A phenylalanine sits partway along a helix of our target, a DUF2188 domain-containing protein. Around it lie an alanine, leucines and a valine, bordered by charged residues, with a strand and a loop alongside. We follow a 94-residue minibinder as it is mutated against this surface.

The target: MLIRLQCEQRQWRVLHPDRPEPIEFRDGARAYDFAEALARLHFVDTGQRAAVRVEASGAYVEAVSYG

The starting binder: QRRRRRRRRRRRLLRRSRRQWRRLRRRIYQILRRLGYEGPSETDFLYPLAMLMTLEDEEEVREYAQLFAAILGDSENAEEVWREFVEIWRELRQ

Structure prediction before any mutation:
Amino acid sequence: MLIRLQCEQRQWRVLHPDRPEPIEFRDGARAYDFAEALARLHFVDTGQRAAVRVEASGAYVEAVSYG
Amino acid sequence: QRRRRRRRRRRRLLRRSRRQWRRLRRRIYQILRRLGYEGPSETDFLYPLAMLMTLEDEEEVREYAQLFAAILGDSENAEEVWREFVEIWRELRQ
């Protein structure tokens, strides 16, 4: 499970692979906390590995993983 | 200070047992069932719970509960959703 966290024009988006609509935040810290919670809860519920990837300007980094 | 608050929030999340998380998930399921939602997917449990973890005061919880009920097409139950969400939110902050 990969939760994508994107920043574009001062707006942060969290994308879950099973949902077509992103969840938007003005605050990057809140967006990150939301993305982290999604990844952690997926791991707790299913036992499957989950991670958060931060994506910006054509680059990305895996910020956290569970499992 | 933002870094310190994020650290404390993350520590509280890490201390919660799998059983505690399942109980909170079950409460979200009960709300969804009362709103007439059948066969909820994983994200239907995860999104409201994850969102509640990010909220900082009861006014934000009330606003989110109103939005949640409206998205499900049942704005008439927003007050009941708000009451349930405040209880869950308070537990998440303990």

All structures here are computed rather than measured, and every verdict on binding is a prediction drawn from a modeled interface. The starting binder finds no convincing position on the target. Changes are always in the binder, and each mutant is built from, and compared with, the best design so far.

R2P/R11E is expected to raise affinity for the target. The binder now settles into place, although neither new residue, both in its first helix, makes a lasting contact. Trimming the positive charge of this arginine-rich stretch may help, but the contacts offer no explanation. Both changes are kept.

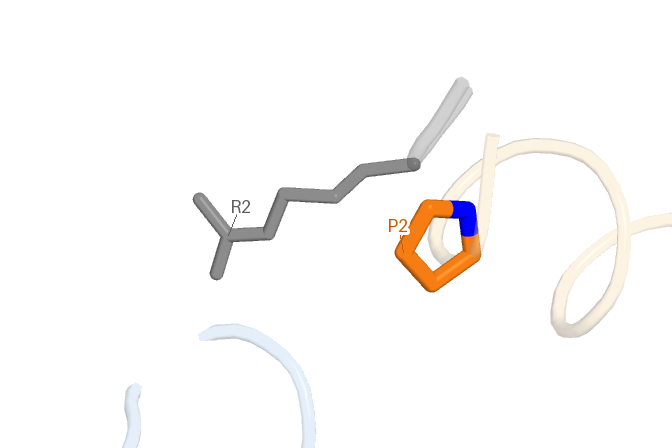
R2P, with the old binder laid onto the new pose and no target residue close enough to draw; close-ups show old side chains in gray, new ones in orange and target residues in blue. In every panel, a dashed line is a polar contact in that particular model; some don't hold up in repeat predictions, and the text doesn't count them.

Y47L/D74N sharply weakens predicted binding. Y47, in the binder's third helix, rests against the target's H16, R19, I23, F34 and L38, while D74 lies in a loop with no regular partner. The mutant has no reliable pose and is dropped. Leucine may fit that largely hydrophobic pocket poorly, though the two changes cannot be separated.

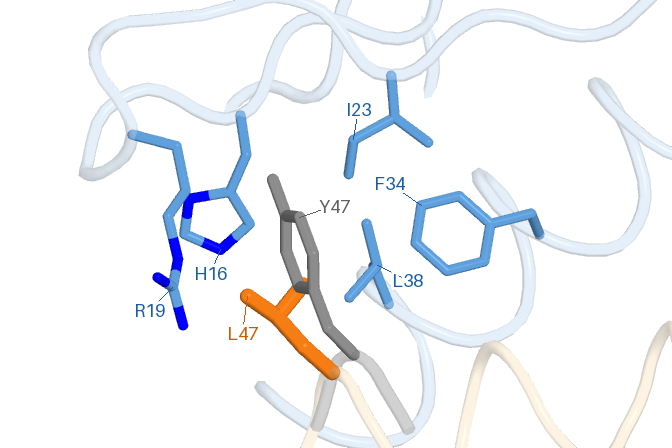
Y47L beside the target's H16, R19, I23, F34 and L38.

Predicted affinity after R18K/D44S/Y47F/T54A is greatly reduced. Serine cannot keep the binder's salt bridge from D44 to the target's R19, phenylalanine removes the hydroxyl from the pocket residue, and alanine shortens a side chain lying on the target's D33 and F34. The binder's R18 only grazed the target's V44. Any of these could contribute to the loss of a clear pose, and none is kept.

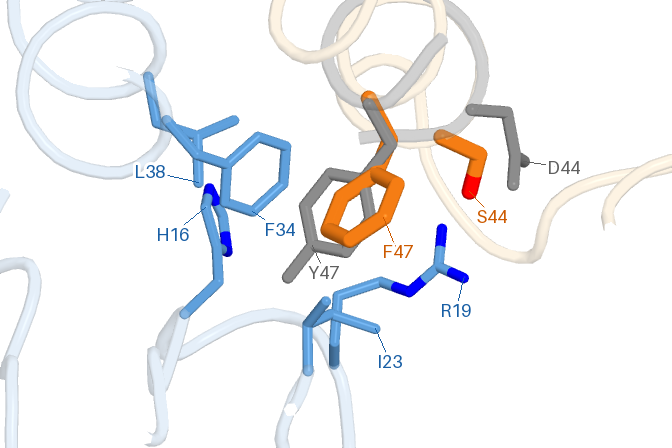
Y47F and D44S with the target's H16, R19, I23, F34 and L38.

L14F/Y47I/M53L/E56D is expected to improve affinity. In the first helix, L14 reached only the target's R40, whereas F14 covers R40, L41 and V44. I47 keeps the tyrosine's partners, so the pocket does not demand an aromatic ring. D56 turns a glancing contact with the target's R30 into a salt bridge, while L53 loses the target's L41 and just brushes A37. The credit cannot be divided, and all four go forward.

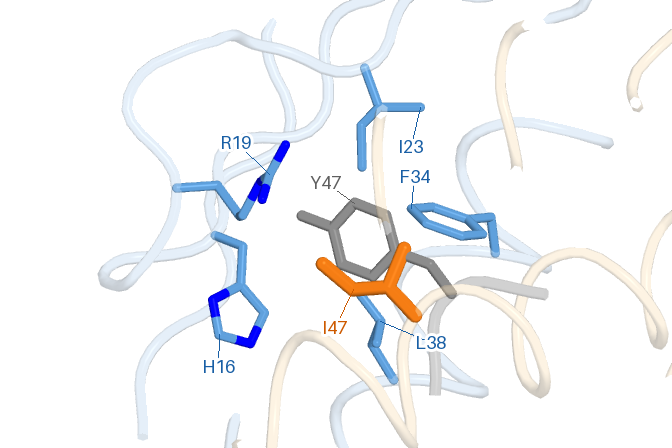
Y47I among the target's H16, R19, I23, F34 and L38.

A50V/I71E greatly weakens modeled binding. The binder's A50 nestles against the target's F34, A37 and L38, where a branched valine may not fit. In the fourth helix, I71 had a backbone hydrogen bond to the target's R19. The mutant cannot be placed with confidence, and we discard it.

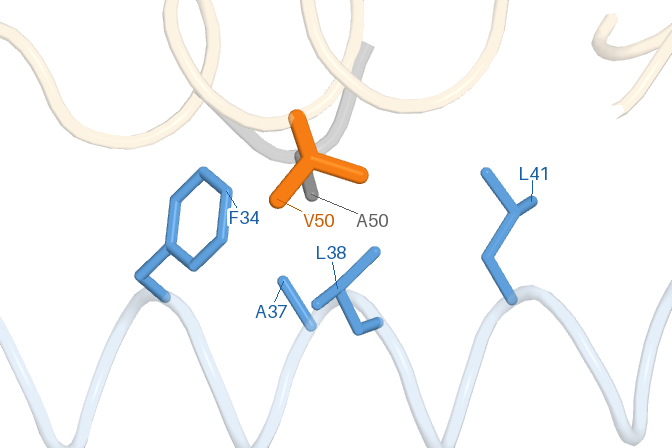
A50V facing the target's F34, A37, L38 and L41.

Predicted affinity after E60L is much lower. E60, in the binder's fourth helix, forms a salt bridge with the target's R30, and with leucine there the model finds no dependable complex. This lone change suggests that the position prefers an acidic, or at least polar, side chain, whether or not that particular bridge is the reason. E60 stays.

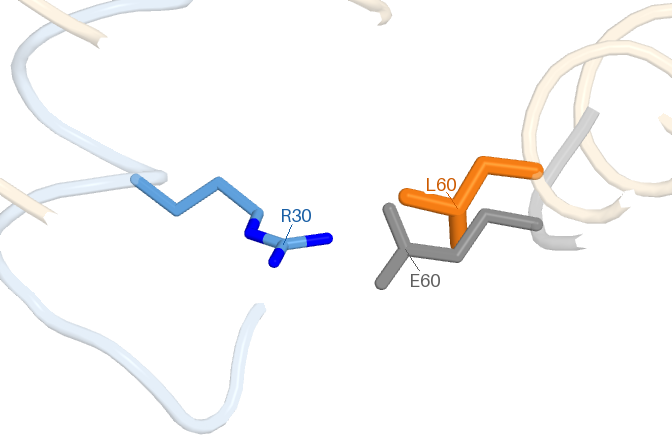
E60L near the target's R30, with the mutant laid onto the earlier pose.

R6Q/W21L/E42M is expected to cut affinity severely. The binder's R6 pairs with the target's D33, despite lying near the like-charged R30. W21, in the second helix, spreads across the target's L41, V44 and D45, and E42 hydrogen-bonds to the target's H42. Giving up a charge pair, a broad ring and a hydrogen bond together may be too much: the pose becomes uncertain, and the mutant is set aside.

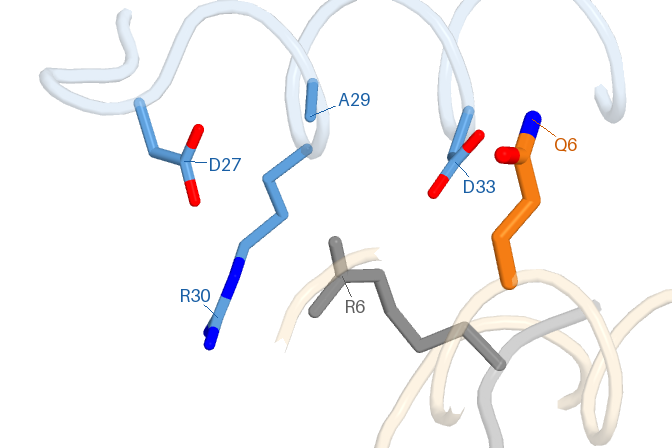
R6Q near the target's D27, A29, R30 and D33, with the mutant laid onto the earlier pose.

F14L/A50F weakens predicted binding by a wide margin. No trustworthy pose remains, so neither change is kept. Position 14 gives up its ring over the target's R40, L41 and V44, but leucine has served there before. The likelier problem is position 50, where a large ring would crowd the target's F34, A37 and L38.

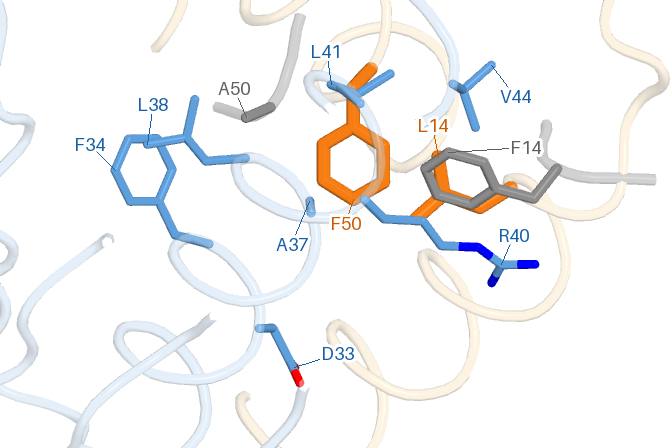
A50F and F14L near the target's F34, A37, L38, R40, L41 and V44, with the mutant laid onto the earlier pose.

Modeled affinity after R6W/F14E/W21N/M51E falls steeply. R6 can no longer pair with the target's D33. Three hydrophobic side chains also turn polar or charged: F14 and W21, which share the target's L41 and V44, and M51, which leans on its F34. Burying such groups is usually costly, which may be why the binder loses its footing. We leave this mutant behind.

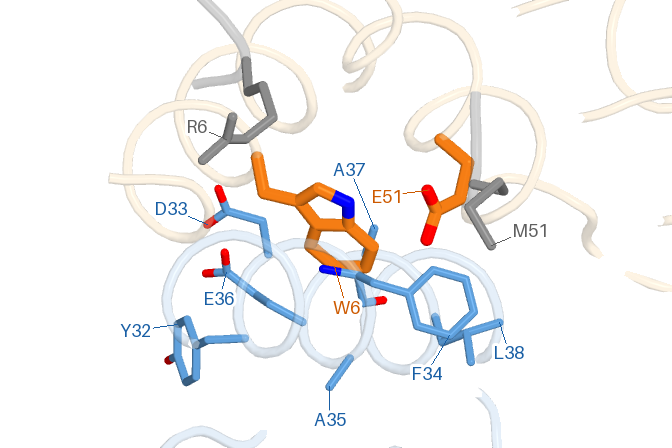
R6W and M51E near the target's D33, F34, A37 and L38, with the mutant laid onto the earlier pose.

R10H/M51Q is expected to lower affinity. The binder's R10 makes salt bridges with the target's D33 and E36, while the shorter, mostly neutral histidine merely rests on E36 and A37. Q51 still touches the target's F34, but with a more polar group, and I47 slips off the target's L38. The binder's R7 picks up E36, apparently without making up the difference. Neither change stays.

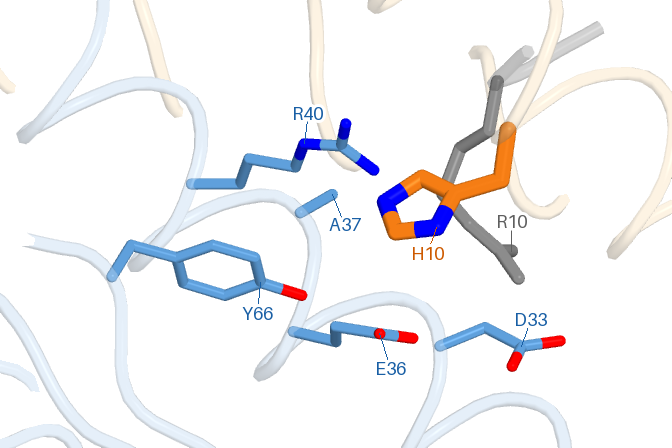
R10H with the target's D33, E36, A37 and R40.

F14Q strongly weakens predicted binding. This single change leaves the binder without a well-defined pose. The ring lay on the target's L41, V44 and R40, and a polar amide is probably a poor cover for that mostly greasy surface. F14 remains.

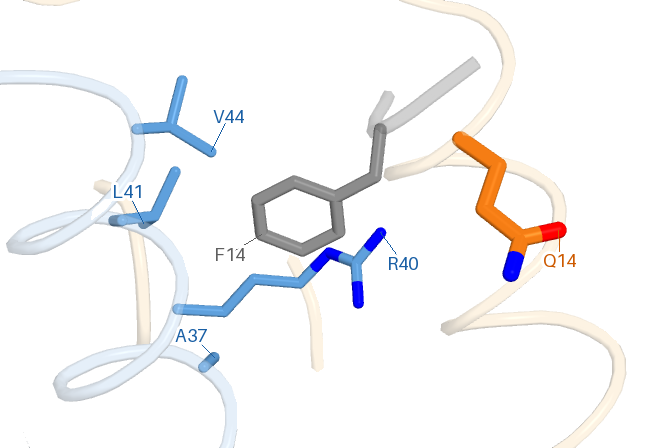
F14Q facing the target's A37, R40, L41 and V44.

Predicted affinity after Y37L/E42R is improved. The binder's E42 touched the target's H42 but sat close to its like-charged D18. R42 instead forms a salt bridge with the target's D45 and lies against T46. Next door, the binder's T43 gains the target's H16 and D18, and D44 pairs with R19 again. Loop position 37 has no lasting contact either way, so the charge reversal is the likelier cause. Both join the best design so far.

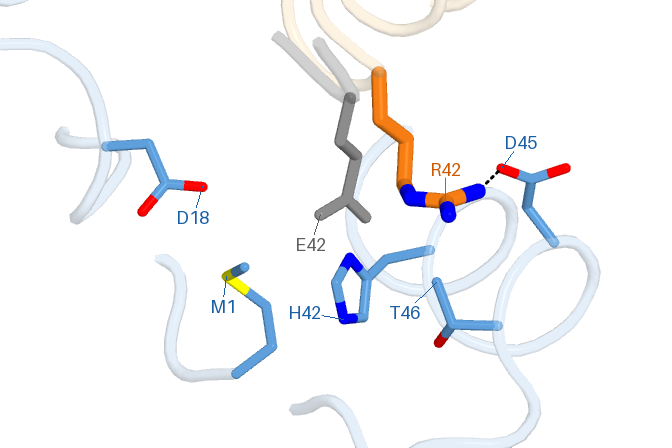
E42R with the target's D18, H42, D45 and T46.

D74R is expected to raise affinity. Neither the aspartate nor the arginine at this binder loop position holds on to the target, so direct contacts do not account for the gain. The change is carried forward.

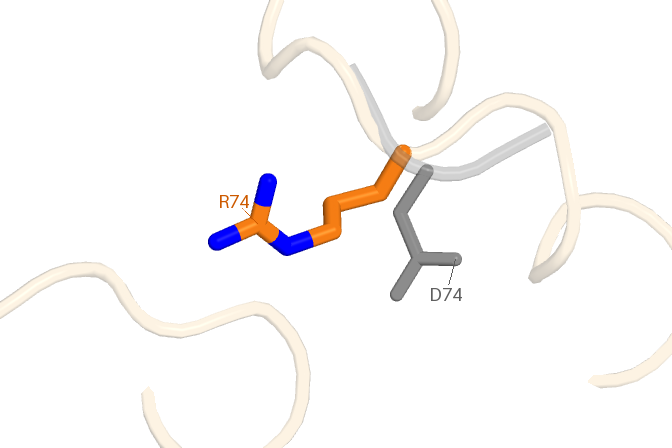
D74R, with no target residue close enough to draw.

F14L/L55M leaves predicted binding about the same. L14 keeps the target's R40 but lets go of L41 and V44, and the binder's E11 loses a salt bridge to R40. Small gains appear elsewhere, including a hydrogen bond from T43 to the target's R19. Position 55 only skims the target's R30, before and after. Hydrophobic character seems to matter more at 14 than the ring itself, but with no gain we keep the best design so far.

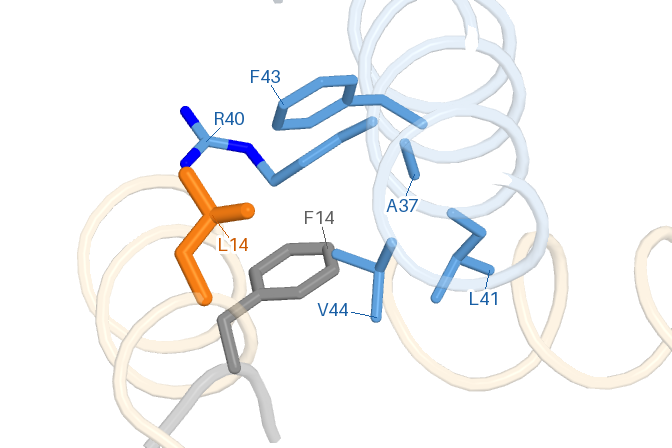
F14L beside the target's A37, R40, L41 and V44.

Modeled affinity after D56S/E60L is far lower. The binder's D56 and E60 both form salt bridges with the target's R30, and this mutant removes both charges. No credible pose survives, and it is dropped. Since E60L was already damaging alone, we learn little about the serine.

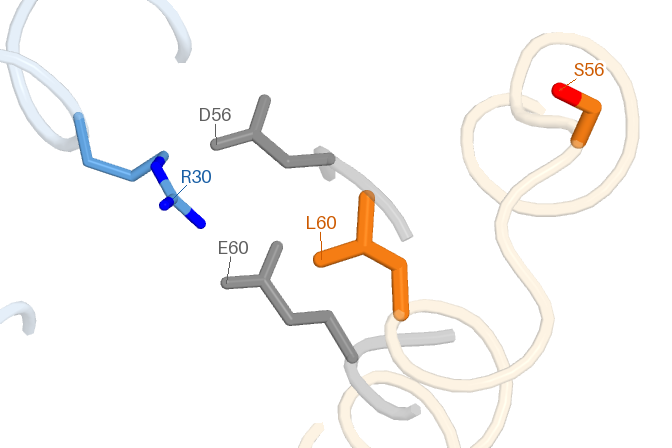
E60L and D56S near the target's R30, with the mutant laid onto the earlier pose.

W21R is expected to lower affinity substantially. The binder's tryptophan lies on the target's L41 and D45 and hydrogen-bonds to the latter. Arginine could in principle pair with that aspartate, yet it only brushes the target's V44. The spot seems to need a broad, flat side chain more than another charge, so W21 stays.

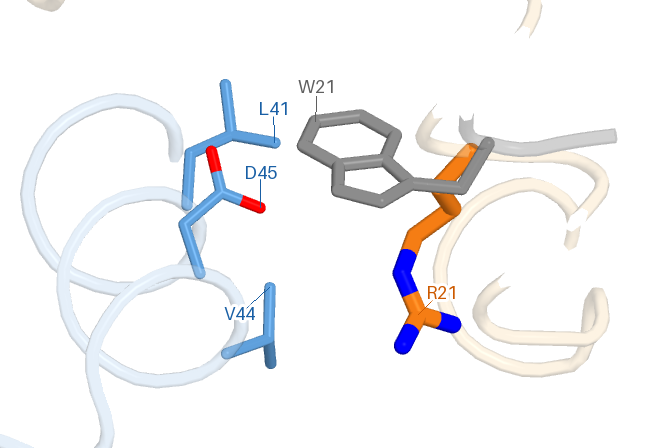
W21R facing the target's L41, V44 and D45.

T54A/E60D/I71Q strengthens predicted binding. The binder's A54 keeps the threonine's contacts with the target's D33 and F34 and adds a backbone hydrogen bond to R30. The binder's F14 and L53 also reach the target's A37, so the smaller residue may let the helices sit closer. D60 stays acidic but loses its salt bridge to R30, which is evidently dispensable here. Position 71 has no stable partner before or after. All three are kept, with none tested alone.

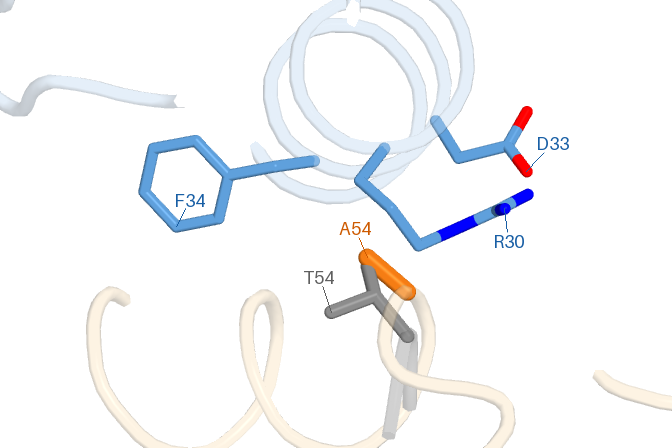
T54A against the target's R30, D33 and F34.

Predicted affinity after L13F/R34A/S41T/D56E is higher. The binder's L13 had no consistent contact, but F13 reaches the target's L41, and F14 trades the target's A37 for V44. E56, restored to its starting identity, still lies against the target's R30, though without the salt bridge. The binder's T41 just grazes the target's R19, and position 34 stays out of contact. Extra hydrophobic cover is a plausible explanation, and all four changes are kept.

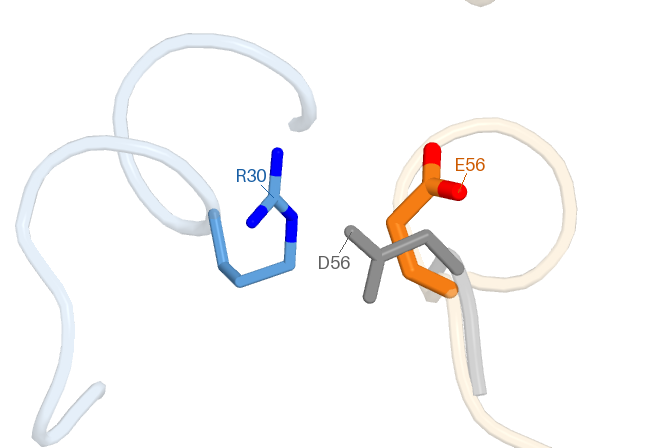
D56E beside the target's R30.

That mutant is the best design overall, with a confidently modeled interface and far better predicted binding than the start.

The final binder: QPRRRRRRRRERFFRRSRRQWRRLRRRIYQILRALGLEGPTRTDFLIPLAMLLALEDEEDVREYAQLFAAQLGRSENAEEVWREFVEIWRELRQ

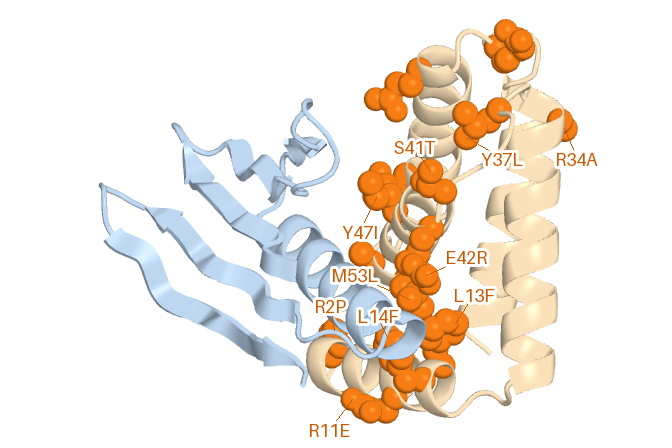
The final complex, with the target in pale blue, the binder in pale orange and side chains that differ from the start as orange spheres.

The predictions favor a binder that covers the hydrophobic face of the target's helix. The binder's third helix carries the center: I47 fills the pocket formed by the target's H16, I23, F34 and L38, small alanines at 50 and 54 lie against F34, and M51 reaches F25 and F34. The binder's F13, F14, W21, L46, L49 and L53 surround the target's L41. Position 14 needs a hydrophobic side chain, and 21 does best as tryptophan.

Around that core, the models favor matched charges. The binder's R6 and R10 meet the target's D33, with R10 also reaching E36, and its R25 and R42 meet the target's D45. The binder's E11 and D44 answer the target's R40 and R19. Position 60 does well as an acid even without a salt bridge.

The predictions argue against polar residues at binder position 14, arginine at 21 and leucine at 60. Less certainly, because these changes came with others, they also disfavor bulk at 50, a polar residue at 51 and losing the arginine at 10.